# A minibinder for a Micromonosporaceae chorismate mutase

How does a small protein grip a surface that is greasy at one end and charged in the middle? On this chorismate mutase from Micromonosporaceae, a helix presents leucines, then acidic and basic side chains, then a mixed patch where small and long side chains meet. A partner must cover the hydrocarbon without stranding the charges.

Target sequence: MTTGVTALPPEKFAPDPAGGPCDPLDDLLITLLIDRTLRARDHHAARCEAGLPARKMAWEYAMVKRYAARLGPNGAEIARAVLALAHSGESLPPAA

Starting binder, 64 residues: SKAYFRQLRKAVREFRAAELASIERNVREDGYSDKYKKKALKRLKRTVKTLKRQIKDAEKAANN

This is the structural model for those sequences.
């Protein structure tokens, strides 16, 4: 089973390119997630340059609580995934 | 609908304004460097441009 982060699945099993009604919102969301990830990584580096710990855990806990308050219990799971994305060393494609 | 895409464009403007304020606050209050500010502003401009293009393309597709 092969999963490409930046590639569509094989055409035989790929979603319809015209997709579902939420595809345009998903495009915007992905763009914002990429931007948030890259800004968070630069923010961590800027904190280190200023003599601060890279991560401020209080901000991350508050984010998780804010997501849960706005989106319900699954919002906490979403927030944690967003944080994991920001903390991974994985290369992201450039914004289109 | 036209109202739907108008709302998306408004959200992009509000996003840009909020991000500009956040970047200025980081430099003024948290001591972030001019190098950080320059990089963050460049990324914001690129992100806003991408979001605007995505909205335009989505509107074109919806009108087919």
């Amino acid at each position: 089973m092969t999963t490409g982060v930046t590639a569509l699945p094989p055409e035989k099993f790929a979603p319809d390119p015209a997709g579902g009604p939420c595809d345009p919102l998903d495009d915007l969301l992905i763009t914002l997630l990429i931007d948030r990830t890259l800004r968070a990584r630069d923010h961590h580096a800027a904190r280190c340059e200023a003599g601060l710990p890279a991560r401020k855990m209080a901000w991350e806990y508050a984010m998780v609580k804010r997501y849960a308050a706005r989106l319900g219990p699954n919002g906490a799971e979403i927030a944690r995934a967003v944080l994991a994305l920001a903390h991974s060393g994985e290369s992201l494609p450039p914004a289109a | 609908s036209k109202a739907y895409f108008r709302q998306l464009r408004k959200a992009v403007r509000e996003f840009r304004a909020a991000e500009l304020a956040s970047i200025e606050r980081n430099v003024r209050e948290d001591g972030y460097s001019d190098k950080y500010k320059k990089k963050a502003l460049k990324r914001l401009k690129r992100t806003v441009k991408t979001l605007k293009r995505q909205i335009k393309d989505a509107e074109k597709a919806a009108n087919n």

All structures and outcomes here come from computation, not from measurement.

The binder begins with two helices joined by a loop. Its second helix runs along the target from A46 to P24, while the first reaches target L32 and R39. Each step is compared with the running best.

## L51I

What happens when binder L51, in the second helix, becomes its isomer isoleucine? The design underperforms in silico. Leucine nestles against target L28, T31 and L32, whereas the variant yields no reliable bound arrangement. Isoleucine branches closer to the backbone, so shape probably matters here as well as greasiness.

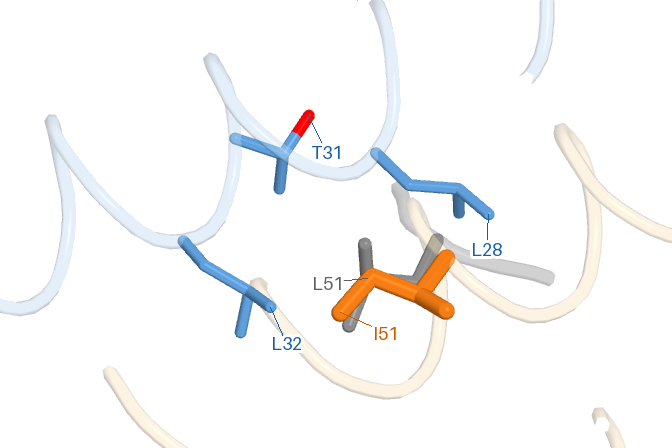
L51I beside target L28, T31 and L32, with the old side chain gray, the new one orange and the target's residues blue. Dashes in these pictures mark polar contacts in a single prediction; the text goes by what most predictions agree on, which may be fewer bonds.

## D30Q

What if binder D30, in the first helix, becomes a longer, neutral glutamine? Predicted binding is essentially unchanged. Aspartate only grazes target A50, while glutamine reaches W59, but binder Y36 loses its hydrogen bond to target R39. Gain and loss may cancel, and the starting design stays.

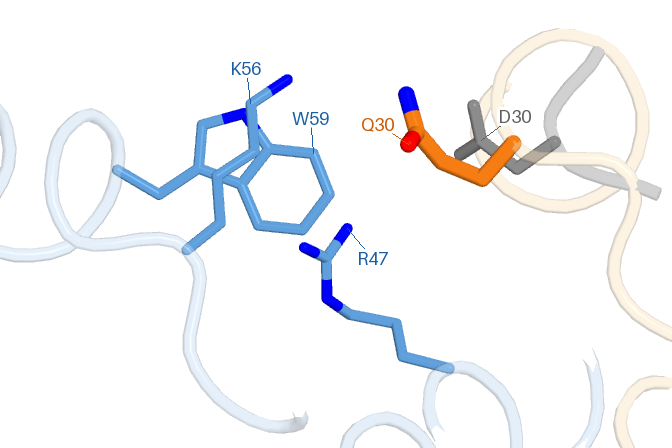
D30Q with target R47, K56 and W59.

## Y32L

How does leucine fare in place of the binder's loop tyrosine? Y32L is predicted to boost binding greatly and becomes the running best. Tyrosine lies against target H43, A46 and R47 and hydrogen-bonds to H43. Leucine keeps only A46 and R47.

The smaller side chain seems to let its neighbors settle in: binder D30 now bonds to H43, binder N26 meets target W59, and binder E29 pairs with target K56. Binder E19 also escapes the like charge of target D35, though binder Y36 gives up its bond to R39.

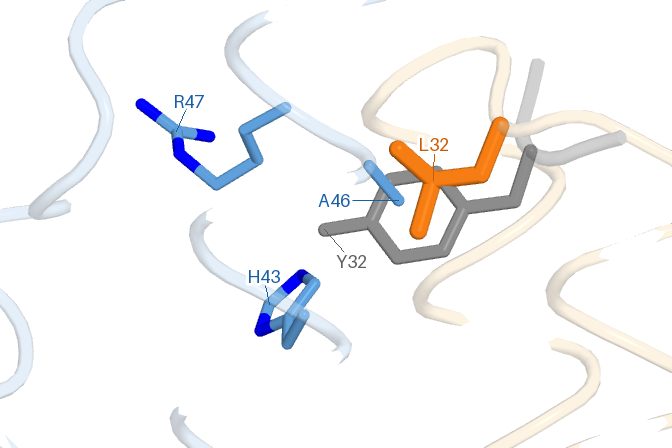
Y32L with target H43, A46 and R47.

## Y36W

What does a larger ring do at binder position 36, in the second helix? The modelled interface deteriorates sharply. Tryptophan covers target D42, H43 and A46 just as tyrosine does, but binder N26 loses target W59 and binder D30 loses its salt bridge to target K56. The extra bulk may displace the first helix.

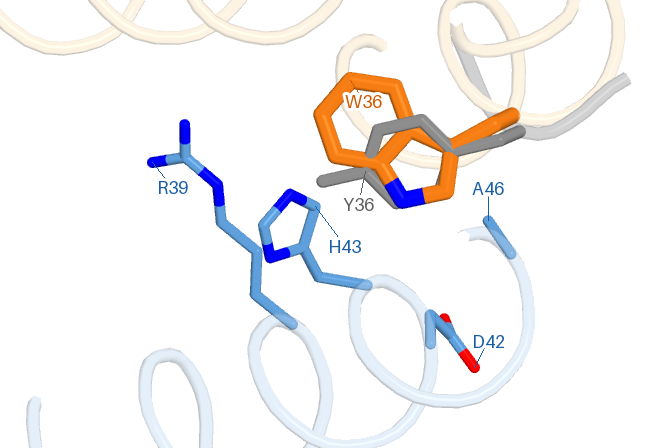
Y36W with target R39, D42, H43 and A46.

## R43N

And if binder R43, midway along the second helix, shrinks to asparagine? The change is computed to be unfavorable. Arginine stretches across target D35, L38 and R39 and forms a salt bridge with D42. Asparagine, short and uncharged, merely brushes D35 and D42, and binder N26 again leaves target W59.

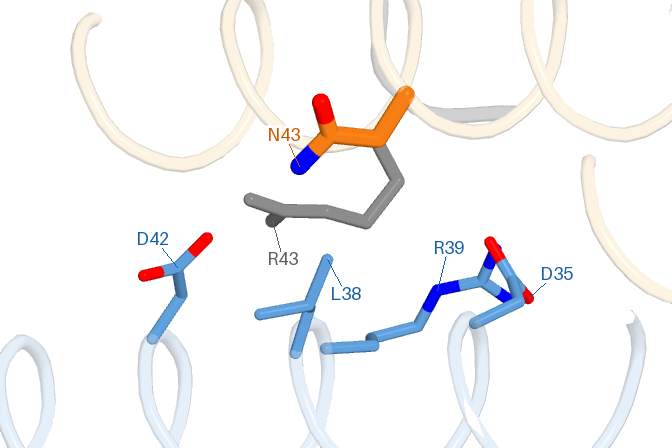
R43N with target D35, L38, R39 and D42.

## E19Q

What follows from removing the charge of binder E19, in the first helix? E19Q outperforms the running best in silico and is carried forward. Glutamate's salt bridge to target R39 gives way to a light touch, while the backbone of binder A40 gains a hydrogen bond to R39. Perhaps the arginine is freed for a better partner, or a neutral amide sits more comfortably near the target's acids.

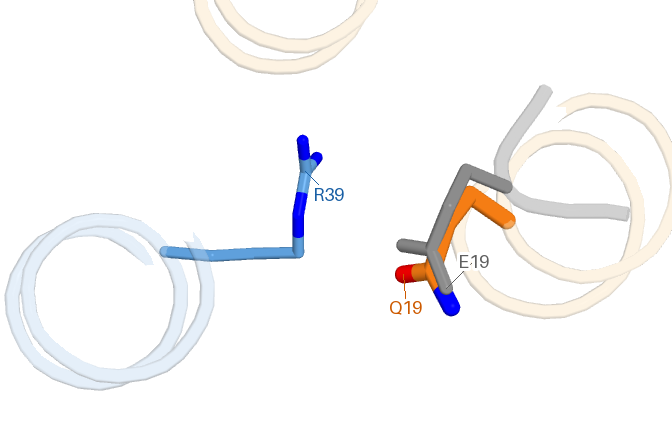
E19Q with target R39.

## Y36W + A40S

What does tryptophan at 36 do alongside serine at 40, also in the binder's second helix? The pair is less likely to bind, by the model. Serine keeps alanine's backbone bond to target R39 and adds another through its hydroxyl. Tryptophan retains tyrosine's contacts, but the bridge from binder D30 to target K56 disappears again. That echo points to tryptophan, although serine is never tested alone.

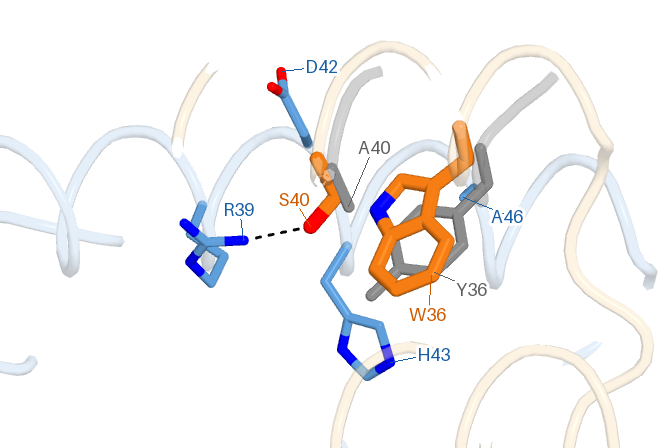
Y36W + A40S with target R39, D42, H43 and A46.

## N26G + D57R

What about glycine in the binder's first helix, with a charge reversal in its second? Together they are predicted to diminish binding. N26 now rests on target H43, a contact glycine loses, and position 57 makes no lasting contact as either residue. Binder Q54 gains a bond to the backbone of target D27, but the D30 bridge to target K56 breaks. Glycine may loosen the helix, though the two effects cannot be separated.

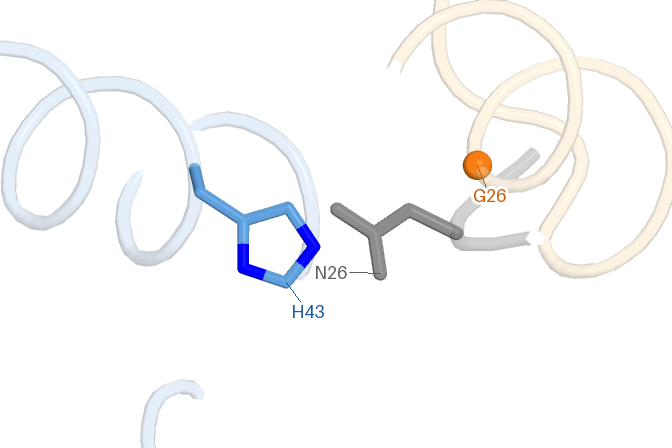
N26G with target H43.

## D30Q + N63D

How does glutamine at 30 behave now, joined by aspartate near the binder's C terminus? The modelled interface improves, and both changes enter the running best. Aspartate at 30 forms salt bridges with target R47 and K56. Glutamine trades these for a hydrogen bond to R47 and contact with W59, keeping H43 and L52. Position 63 has no stable target contact before or after, and this step alone cannot divide the credit.

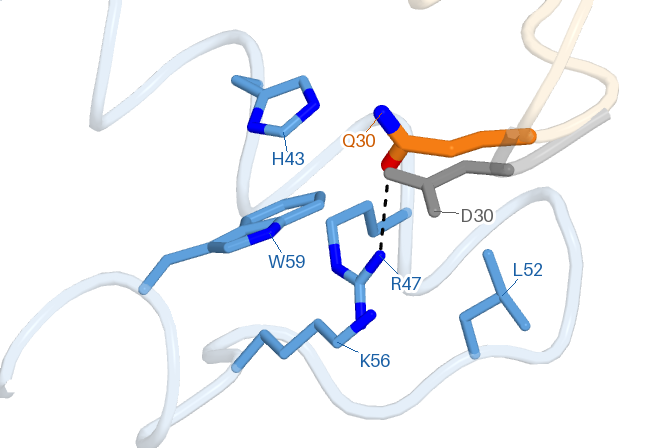
D30Q with target H43, R47, L52, K56 and W59.

## R53Y

What comes of tyrosine in place of R53, in the binder's second helix? The design performs about equally in silico, and R53 stays. Arginine only skims target A96 and tyrosine finds no regular partner, so the position appears peripheral.

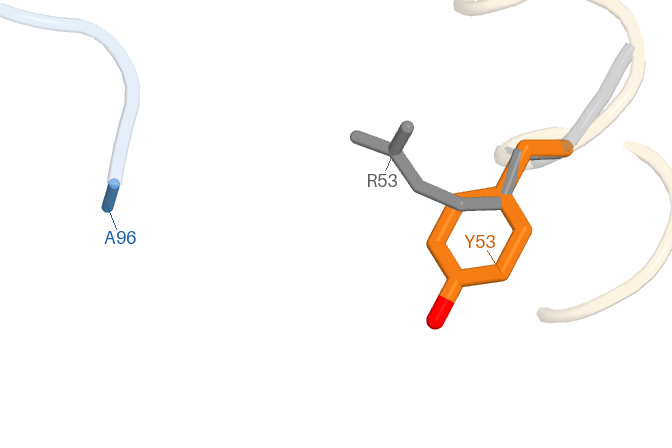
R53Y with target A96.

## Q30D

Suppose binder position 30 returns to aspartate while D63 remains? The reversal is computed to be unfavorable. The salt bridges to target R47 and K56 return, binder E29 pairs with K56, and binder N26 touches target H43, yet contact with W59 goes.

This isolates a benefit of glutamine, plausibly from its reach and the lower cost of shielding a neutral group from water. Since D30Q made no difference in the starting design, that benefit evidently depends on the rest of the binder.

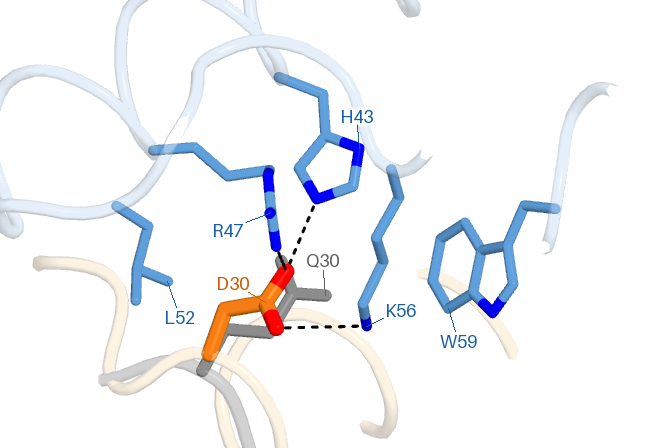
Q30D with target H43, R47, L52, K56 and W59.

## R43K

How does lysine, another cation, compare with binder R43? It underperforms in silico. Lysine preserves the salt bridge to target D42 and contact with L38, but loses D35 and R39. Charge alone seems insufficient without arginine's broad, flat end.

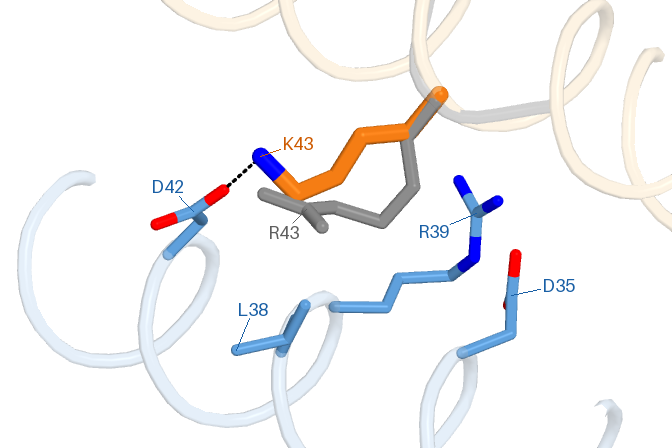
R43K with target D35, L38, R39 and D42.

## Q30D + Y36Q

What if aspartate at binder position 30 comes with glutamine at 36? The design is far less likely to bind, by the model, which cannot place it with confidence. The changes remove Q30's reach to target W59 and the ring covering D42, H43 and A46. Q30D alone costs less, suggesting that losing the ring adds to the damage.

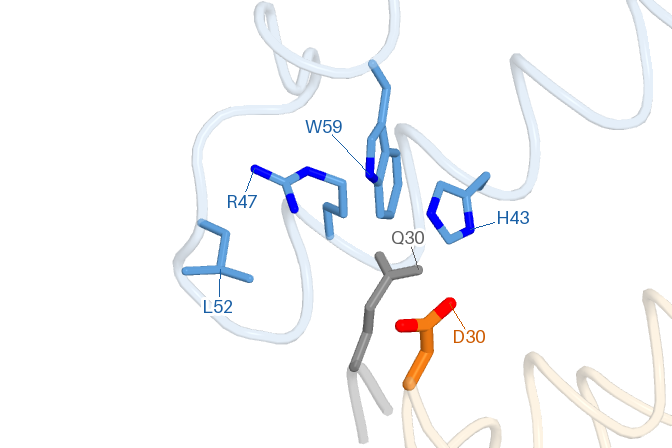
Q30D with target H43, R47, L52 and W59.

## L32E + R43I

What results from an acid in the binder's loop and a hydrocarbon at 43? The pair is computed to be strongly unfavorable, with no trustworthy complex to inspect. Glutamate replaces the leucine that rests on target A46 and R47, and isoleucine cannot supply arginine's salt bridge to D42. Either or both could be responsible.

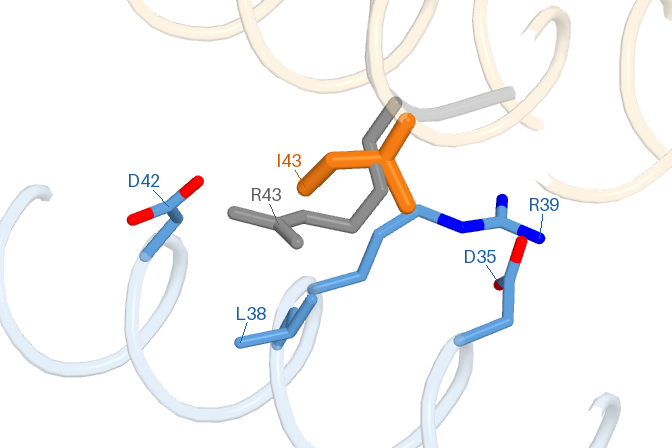
R43I with target D35, L38, R39 and D42.

## L51E + A58Q

How do two polar replacements fare toward the end of the binder's second helix? They are predicted to diminish binding severely. Glutamate keeps only target L32 of leucine's partners, while glutamine stays on P24 and adds a bond to its backbone. Binder L8 leaves target L28, and at target R39 binder A40 loses its bond as Q19 swaps packing for a hydrogen bond. A charge among leucines is the likelier culprit, though it is not isolated.

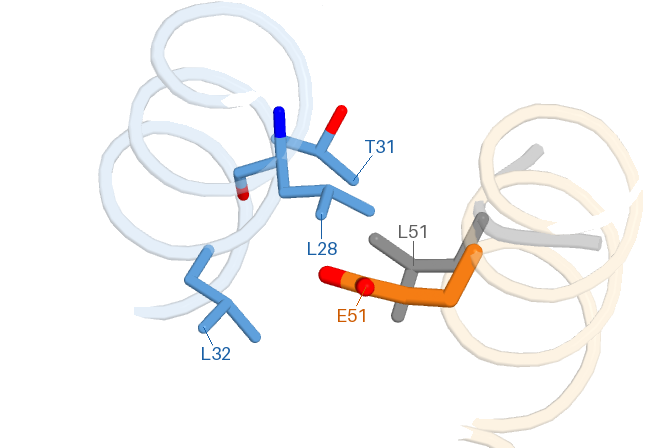
L51E with target L28, T31 and L32.

## F15M + A40Q

What about methionine at 15, in the binder's first helix, with glutamine at 40? The modelled interface deteriorates. Phenylalanine sits against target L32, which methionine scarcely reaches. Glutamine adds packing and hydrogen bonds at target R39 beyond alanine's backbone bond. Those gains may fail to repay the lost ring, or may carry their own cost.

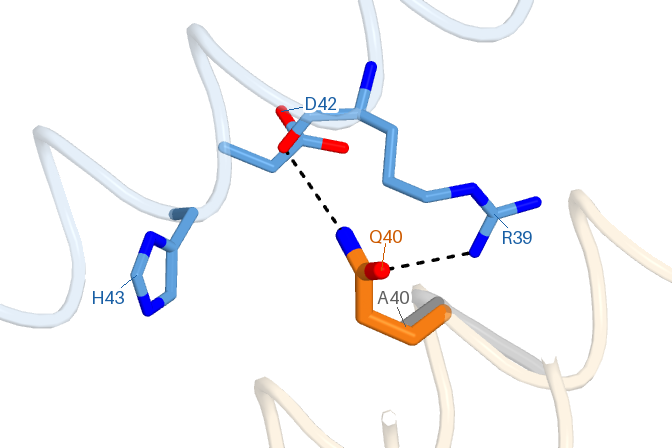
A40Q with target R39, D42 and H43.

## R43Q + R53H

What happens when these two arginines in the binder's second helix become glutamine and histidine? The design underperforms in silico. Q43 loses the salt bridge to target D42 and only grazes D35, L38 and R39, while H53 drops a faint contact with A96. The earlier single changes make position 43 the likelier cause.

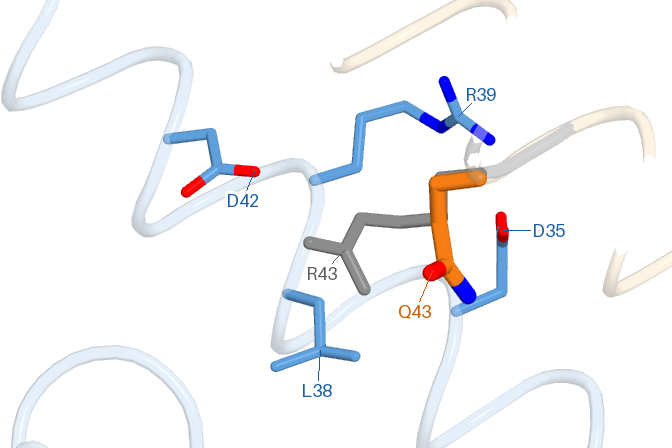
R43Q with target D35, L38, R39 and D42.

## What this target wants

The overall best carries E19Q + D30Q + Y32L + N63D. It far outperforms the start in silico, and its interface is predicted with confidence.

Final binder: SKAYFRQLRKAVREFRAAQLASIERNVREQGLSDKYKKKALKRLKRTVKTLKRQIKDAEKAADN

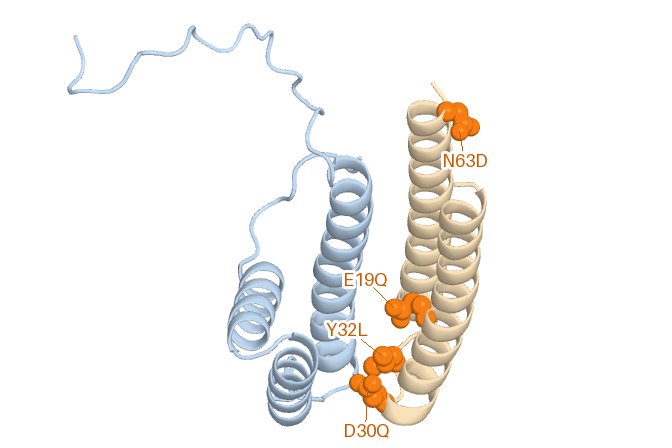
The final complex, with the target pale blue, the binder pale orange and side chains that differ from the start as orange spheres.

At the greasy end, the predictions favor leucine at binder position 51 against target L28, T31 and L32, flanked by L8, F15 and I55. Binder T47 and Q54 hydrogen-bond to target D35 and T31, and binder K39 pairs with target D42, though these three go untested.

In the middle, the predictions favor arginine at 43, offering both charge and breadth, and neutral glutamine at 19 near target R39. Toward the loop, they favor tyrosine at 36, compact leucine at 32 and, in that setting, glutamine at 30 reaching target W59.

They argue against isoleucine and probably a charge at 51, tryptophan at 36, and shorter side chains at 43. They also caution against adding salt bridges for their own sake: at binder positions 19 and 30, the neutral amide is preferred in the designs carried forward.